Scientist: The starting design is an 82-residue minibinder against a bacterial GCN5-related N-acetyltransferase.

The target sequence is: MNSPLPSNLELEAVRLKFEKIIHAEPGGELVPYFHFRIIIKNGTDVGHINFKVGNTRHIIMCVGHIGFEIEEKYRGNAYAYYACKALKPLILQHFKKIILTSDPENRPSLKTIEKLGARYLEEIEVPPDDPSYKSGSLRKKRFEWVL

The starting binder is: MPSSSSSSSPSSPALRAEALELAREIARALRRVFGNDDGEYNDRVHRAYRFLERKLGPAFFAIVEDELRRLLRRLRRRRSRR

How does it sit?

Colleague: Its third and fourth helices meet target residues Pro131 to Leu138, with binder Tyr41, Asn42, Val45, Leu72 and Arg76 gathered around target Ser135. Binder Glu40, Arg76 and Arg79 form salt bridges with target Lys20, Asp103 and Glu69, respectively. All structures and outcomes here are computed, not measured.

Scientist: Is the opening round, N36E+Y49H+R81H, beneficial for binding?

Colleague: No, it is predicted to be detrimental. Binder Tyr49 originally lies against target Lys134 and hydrogen-bonds to its backbone, while the other two sites make little contact. The variant cannot be placed reliably, so losing the tyrosine is only a suspected cause.

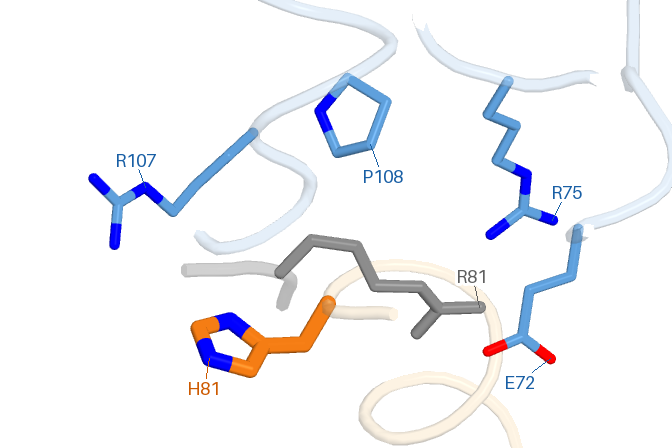
R81H is shown near target Glu72, Arg75, Arg107 and Pro108, with the old side chain gray, the new orange and target residues blue. Each close-up shows one of several predicted models, with close polar atoms joined by dashes; the text follows the consensus of the predictions, so the two can differ.

Scientist: Which way does affinity move with G35S+N36G+S80Y?

Colleague: Upward, by prediction, making this the incumbent, the design that further substitutions build on. Binder Ser80 reaches only target Glu105, whereas tyrosine spreads over Asp103, Glu105 and Asn106 and hydrogen-bonds to Asp103. Binder Gly36 gains a backbone hydrogen bond to target Glu69, perhaps through glycine's flexibility, while binder Ser35 stays peripheral. The credit cannot be divided.

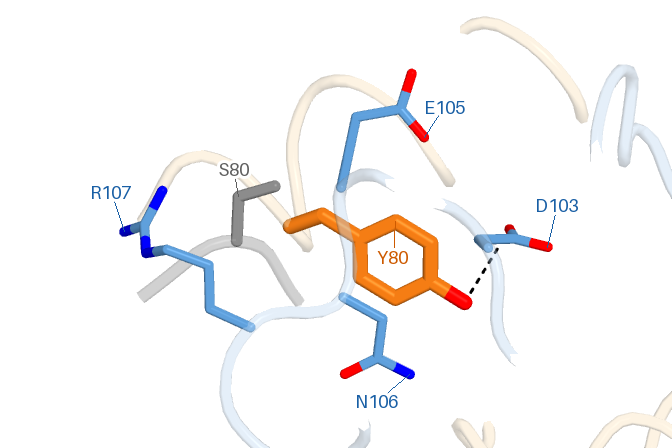
S80Y is shown with target Asp103, Glu105, Asn106 and Arg107.

Scientist: Is V45Q predicted to bind more strongly?

Colleague: No, more weakly. Valine rests on target Ser135; glutamine hydrogen-bonds to it and to the Lys134 backbone. However, binder Tyr49 loses its hold on that lysine, so the new bonds may displace a more useful contact.

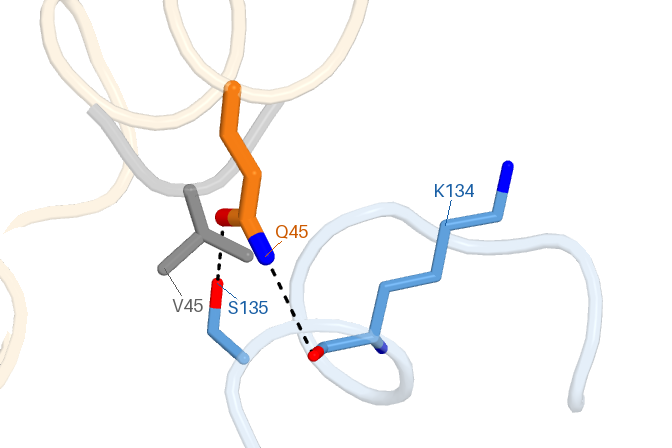
V45Q is shown with target Lys134 and Ser135.

Scientist: How would you classify binding after L72M+R73N+Y80Q?

Colleague: Greatly decreased in the prediction. The original side chains cover target Ser135, Gly136, Leu138 and the Asp103 patch. With all three changed and no dependable placement, no single culprit emerges.

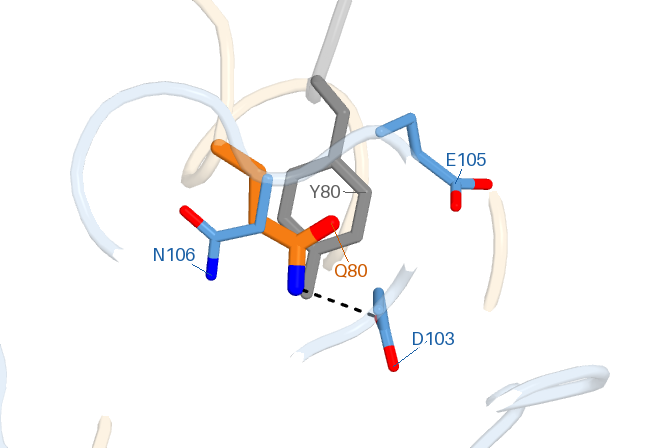
Y80Q is shown with target Asp103, Glu105 and Asn106.

Scientist: Can Y80F alone be regarded as beneficial?

Colleague: No, the prediction is that it is probably detrimental. Phenylalanine keeps the ring's packing but lacks the hydroxyl that bonds to target Asp103. Binder Arg76 also loses its hydrogen bonds to target Ser135. The hydroxyl may therefore matter.

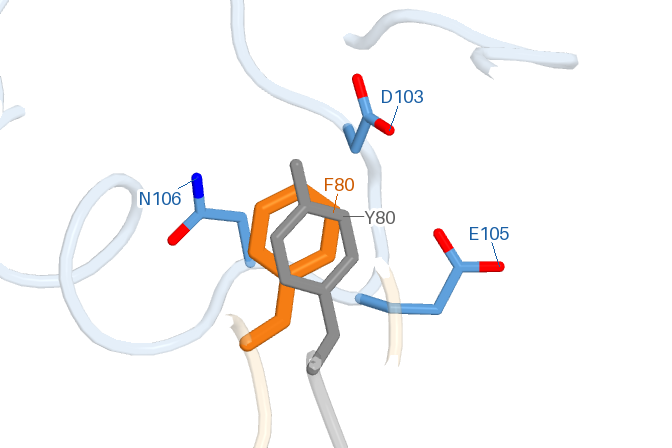
Y80F is shown with target Asp103, Glu105 and Asn106.

Scientist: Where does affinity go with Y41S+R73Y+Y80N?

Colleague: Sharply downward, as modelled, with no trustworthy arrangement. Small polar groups replace the rings lying on target Ser135 and the Asp103 patch, and the arginine against target Gly136 and Leu138 goes too. Lost packing is a plausible cause.

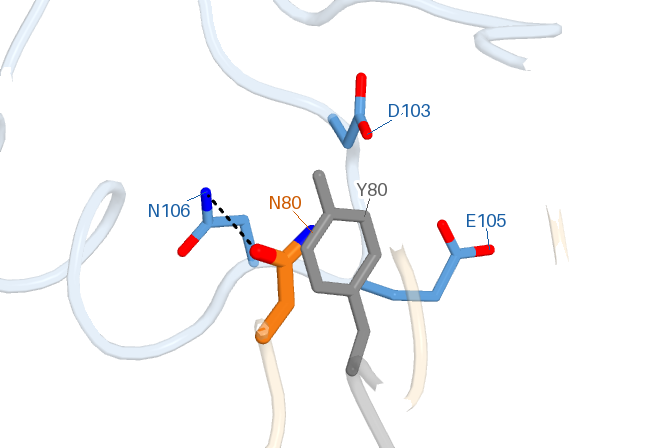
Y80N is shown with target Asp103, Glu105 and Asn106.

Scientist: Is Y49Q+R50E+E65A expected to bind more strongly?

Colleague: No, more weakly. Binder Gln49 keeps the hydrogen bond to target Lys134 but loses the ring's packing; the other two sites have little contact before or after. The binder also shifts, and its Gly36 and Asp37 lose bonds to target Glu69 and Asn50.

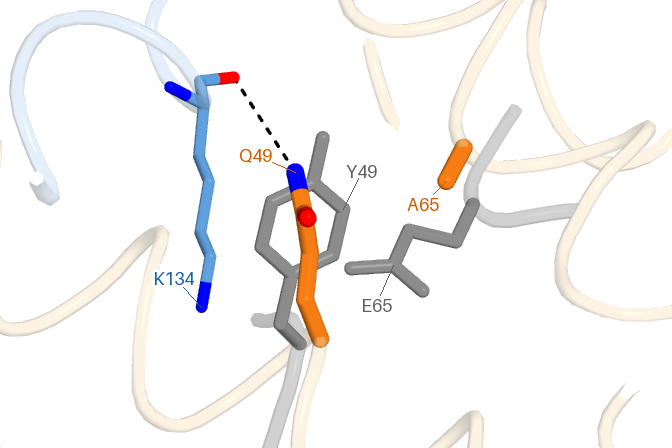
Y49Q and E65A are shown with target Lys134.

Scientist: Is binding increased, decreased or unchanged by E40K+V45I+E65D?

Colleague: Decreased, by prediction. Binder Glu40 hydrogen-bonds to target His48; lysine loses that bond and brings positive charge near target Arg37, which may repel it. Binder Ile45 still rests on target Ser135, and binder Asp65 makes no lasting contact.

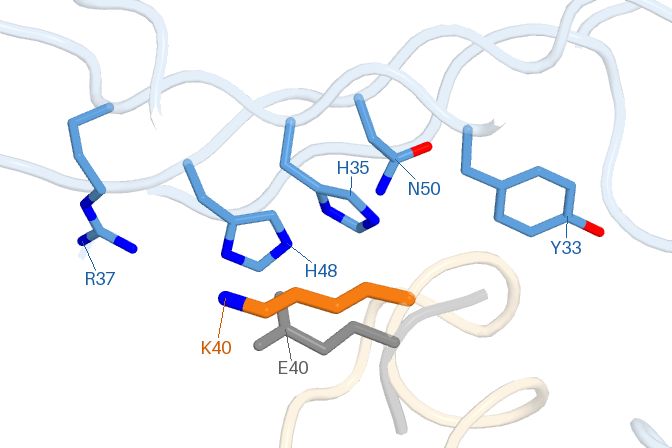
E40K is shown with target His35, Arg37 and His48.

Scientist: Does G39A benefit engagement of the target?

Colleague: Yes, it is predicted to, and it joins the incumbent. Glycine only grazes target Tyr33 and Lys52, whereas alanine nestles against both and Val63. Its methyl probably fills a small hollow and may also steady the third helix.

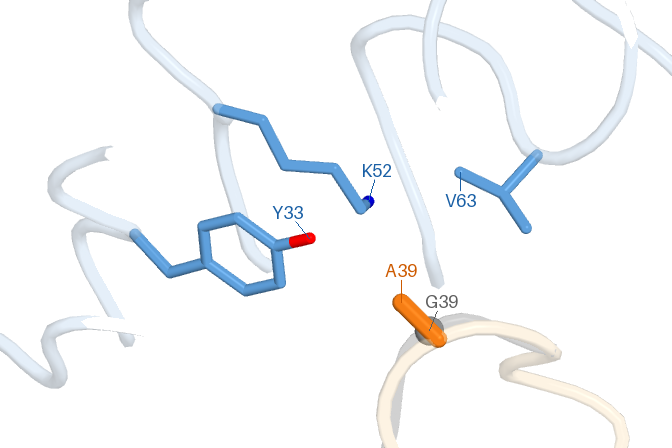
G39A is shown with target Tyr33, Lys52 and Val63.

Scientist: Which direction does affinity take with A39L+E40R+Y80H?

Colleague: Steeply downward in the prediction, with no reliable placement. Leucine may overfill alanine's hollow, arginine reverses the charge beside target His48, and histidine offers the Asp103 patch a smaller ring. Any could contribute.

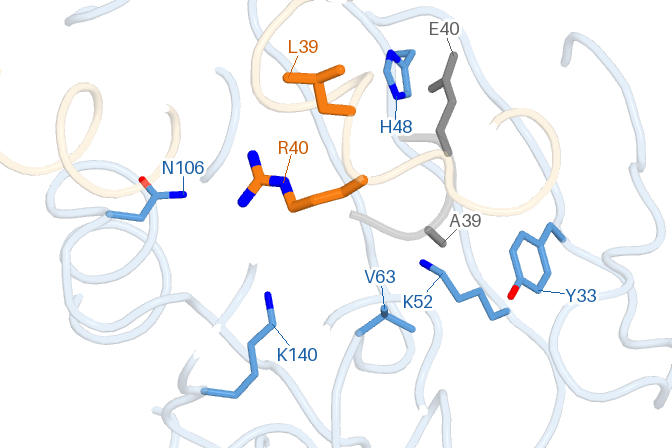
E40R and A39L are overlaid on the incumbent's pose near target Tyr33, His48, Lys52 and Val63.

Scientist: Is G36W+D37E+Y80F predicted to bind more tightly?

Colleague: No, far more weakly. In the binder's loop, Asp37 hydrogen-bonds to target His48, Asn50 and the Phe68 backbone; the longer glutamate merely leans on His48. Tryptophan loses glycine's bond to target Glu69, while phenylalanine keeps its packing. Binder Asp38 also loses its salt bridge to target Lys140, suggesting wider disruption.

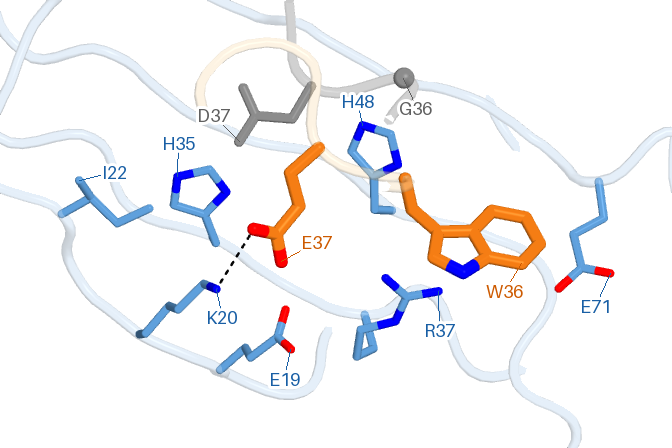
D37E and G36W are shown near target His35, Arg37 and His48, with the old binder overlaid on the new pose.

Scientist: How would you classify the effect of D66E?

Colleague: Predicted binding is decreased. Neither side chain has a lasting contact with the target from this fourth-helix position, so the contacts do not explain it.

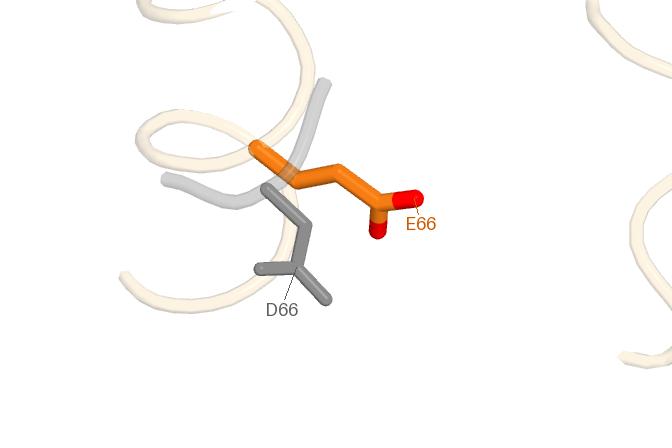
D66E is shown with no target residue close enough to draw.

Scientist: Can D37P+Y49F+L72K be considered beneficial?

Colleague: No, it is predicted to be highly detrimental. Proline removes the carboxylate by target His48 and Asn50, phenylalanine drops the hydroxyl by target Lys134, and lysine puts charge where leucine meets target Ser135. Without a credible complex, their effects remain conjecture.

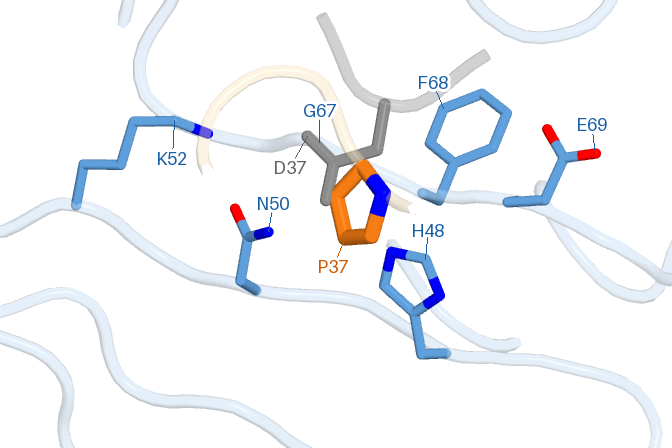
D37P is overlaid on the incumbent's pose near target His48, Asn50 and Phe68.

Scientist: Which way does Y41V+H46M+R78E move affinity?

Colleague: Upward, as modelled, and it becomes the incumbent. Binder His46 has no stable contact, but methionine lies against target Pro131 and Lys134, whose hydrocarbon portions suit a flexible nonpolar chain. Valine gives up tyrosine's contact with target Ser135, and binder position 78 stays off the interface. Methionine is the likeliest contributor, though this round does not isolate it.

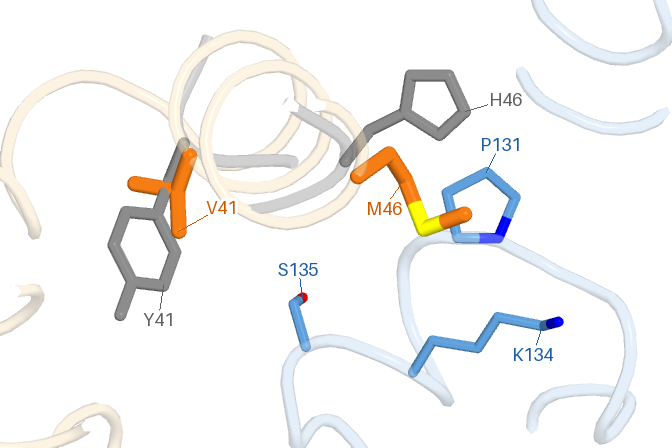
H46M and Y41V are shown with target Pro131, Lys134 and Ser135.

Scientist: Is S11A+N42K+L71A expected to bind more strongly?

Colleague: No, much more weakly. Binder Asn42 hydrogen-bonds to target Ser132 and Ser135. Lysine keeps only the first bond and approaches positively charged target Lys140, which loses its salt bridge to binder Asp38. The other sites are off the interface, although L71A could affect folding.

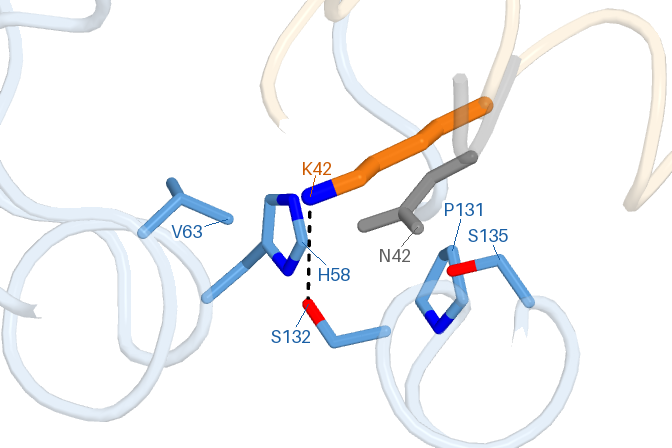
N42K is shown with target Pro131, Ser132 and Ser135.

Scientist: Is binding increased, decreased or unchanged with N42F alone?

Colleague: Greatly decreased, by prediction, and the binder finds no convincing position. Phenylalanine is bulkier and cannot reproduce the amide's bonds to the two target serines. Together with the lysine result, this suggests a site for a compact, neutral polar group.

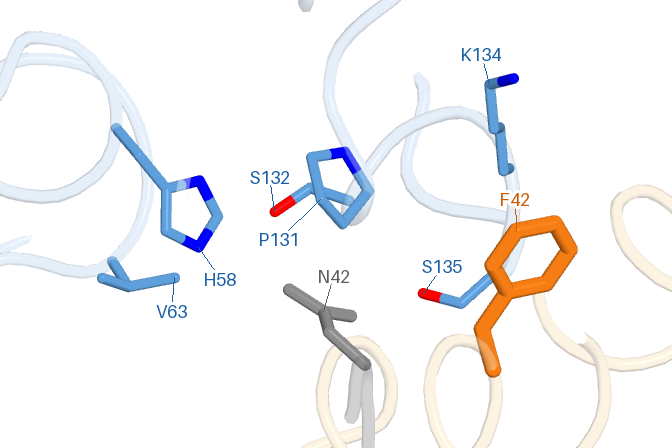
N42F is overlaid on the incumbent's pose near target Pro131, Ser132 and Ser135.

Scientist: Does D37E+M46H+R69S benefit binding?

Colleague: No, it is predicted to be strongly detrimental. Glutamate keeps the bond to target Asn50 but loses aspartate's salt bridge to target Lys52. Histidine meets target Pro26 instead of Pro131 and Lys134, and serine gives up arginine's packing on target Tyr133 and Lys134. These losses may add up.

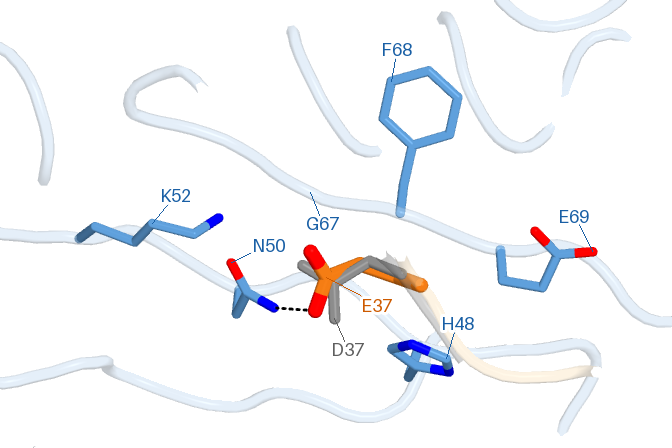
D37E is shown with target His48, Asn50, Lys52 and Phe68.

Scientist: Where does affinity move with F34P+A39M+E65H?

Colleague: Far downward, as computed. Methionine keeps alanine's partners and adds target Pro26, Lys52, His58 and Ile59, so lost packing there is no explanation. It may crowd the site, or proline may distort the binder's loop. Binder position 65 still only brushes target Lys134.

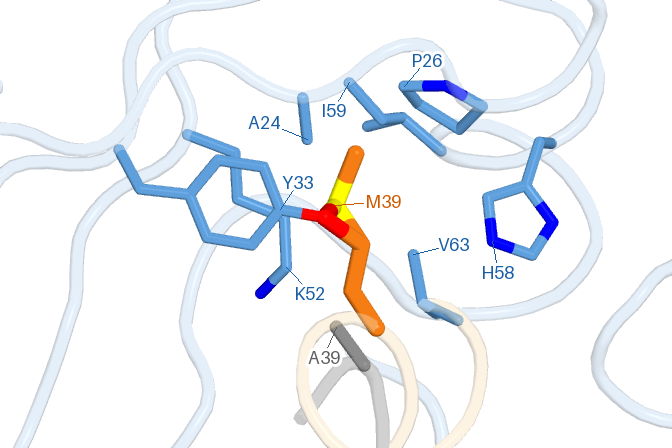
A39M is shown with target Pro26, Tyr33, Lys52, His58, Ile59 and Val63.

Scientist: Which design is best overall?

Colleague: The incumbent carrying G35S+N36G+G39A+Y41V+H46M+R78E+S80Y. It is predicted to bind far better than the start, with a confidently modelled interface.

Its sequence is: MPSSSSSSSPSSPALRAEALELAREIARALRRVFSGDDAEVNDRVMRAYRFLERKLGPAFFAIVEDELRRLLRRLRRERYRR

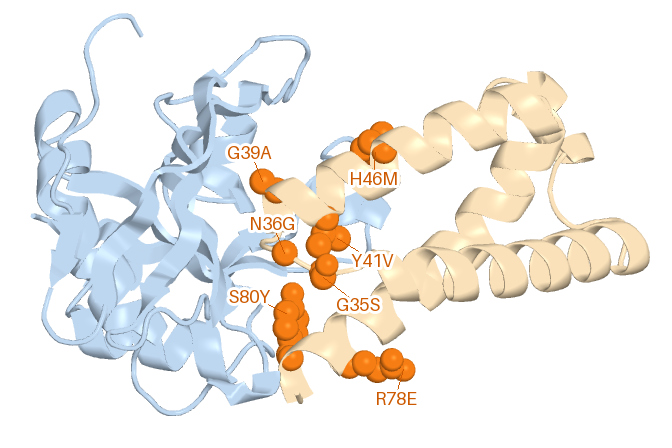
The final complex is shown with the target pale blue, the binder pale orange and side chains that differ from the start as orange spheres.

Scientist: What does this target want from a binder?

Colleague: The predictions favor enclosing target Pro131 to Leu138. Binder Asn42 supplies a compact amide to the serines, Val45, Met46 and Leu72 supply nonpolar surface, and Tyr49 supplies a ring and hydroxyl. The binder's long Arg69, Arg73 and Arg76 complete that face.

They also favor flexible binder Gly36, short acidic Asp37 and Asp38 facing target Lys52 and Lys140, and small binder Ala39 against target Tyr33 and Val63. Binder Glu40 suits target His48, and binder Tyr80 suits the Asp103 patch, probably helped by its hydroxyl.

The clearest thing to avoid is a bulky nonpolar group at binder position 42. Combined substitutions also argue, less directly, against positive charge at 40 or 42, large residues at 36 or 39, and lengthening Asp37. Added hydrogen bonds, as with binder Gln45, can be a poor trade when a neighbor loses its contact.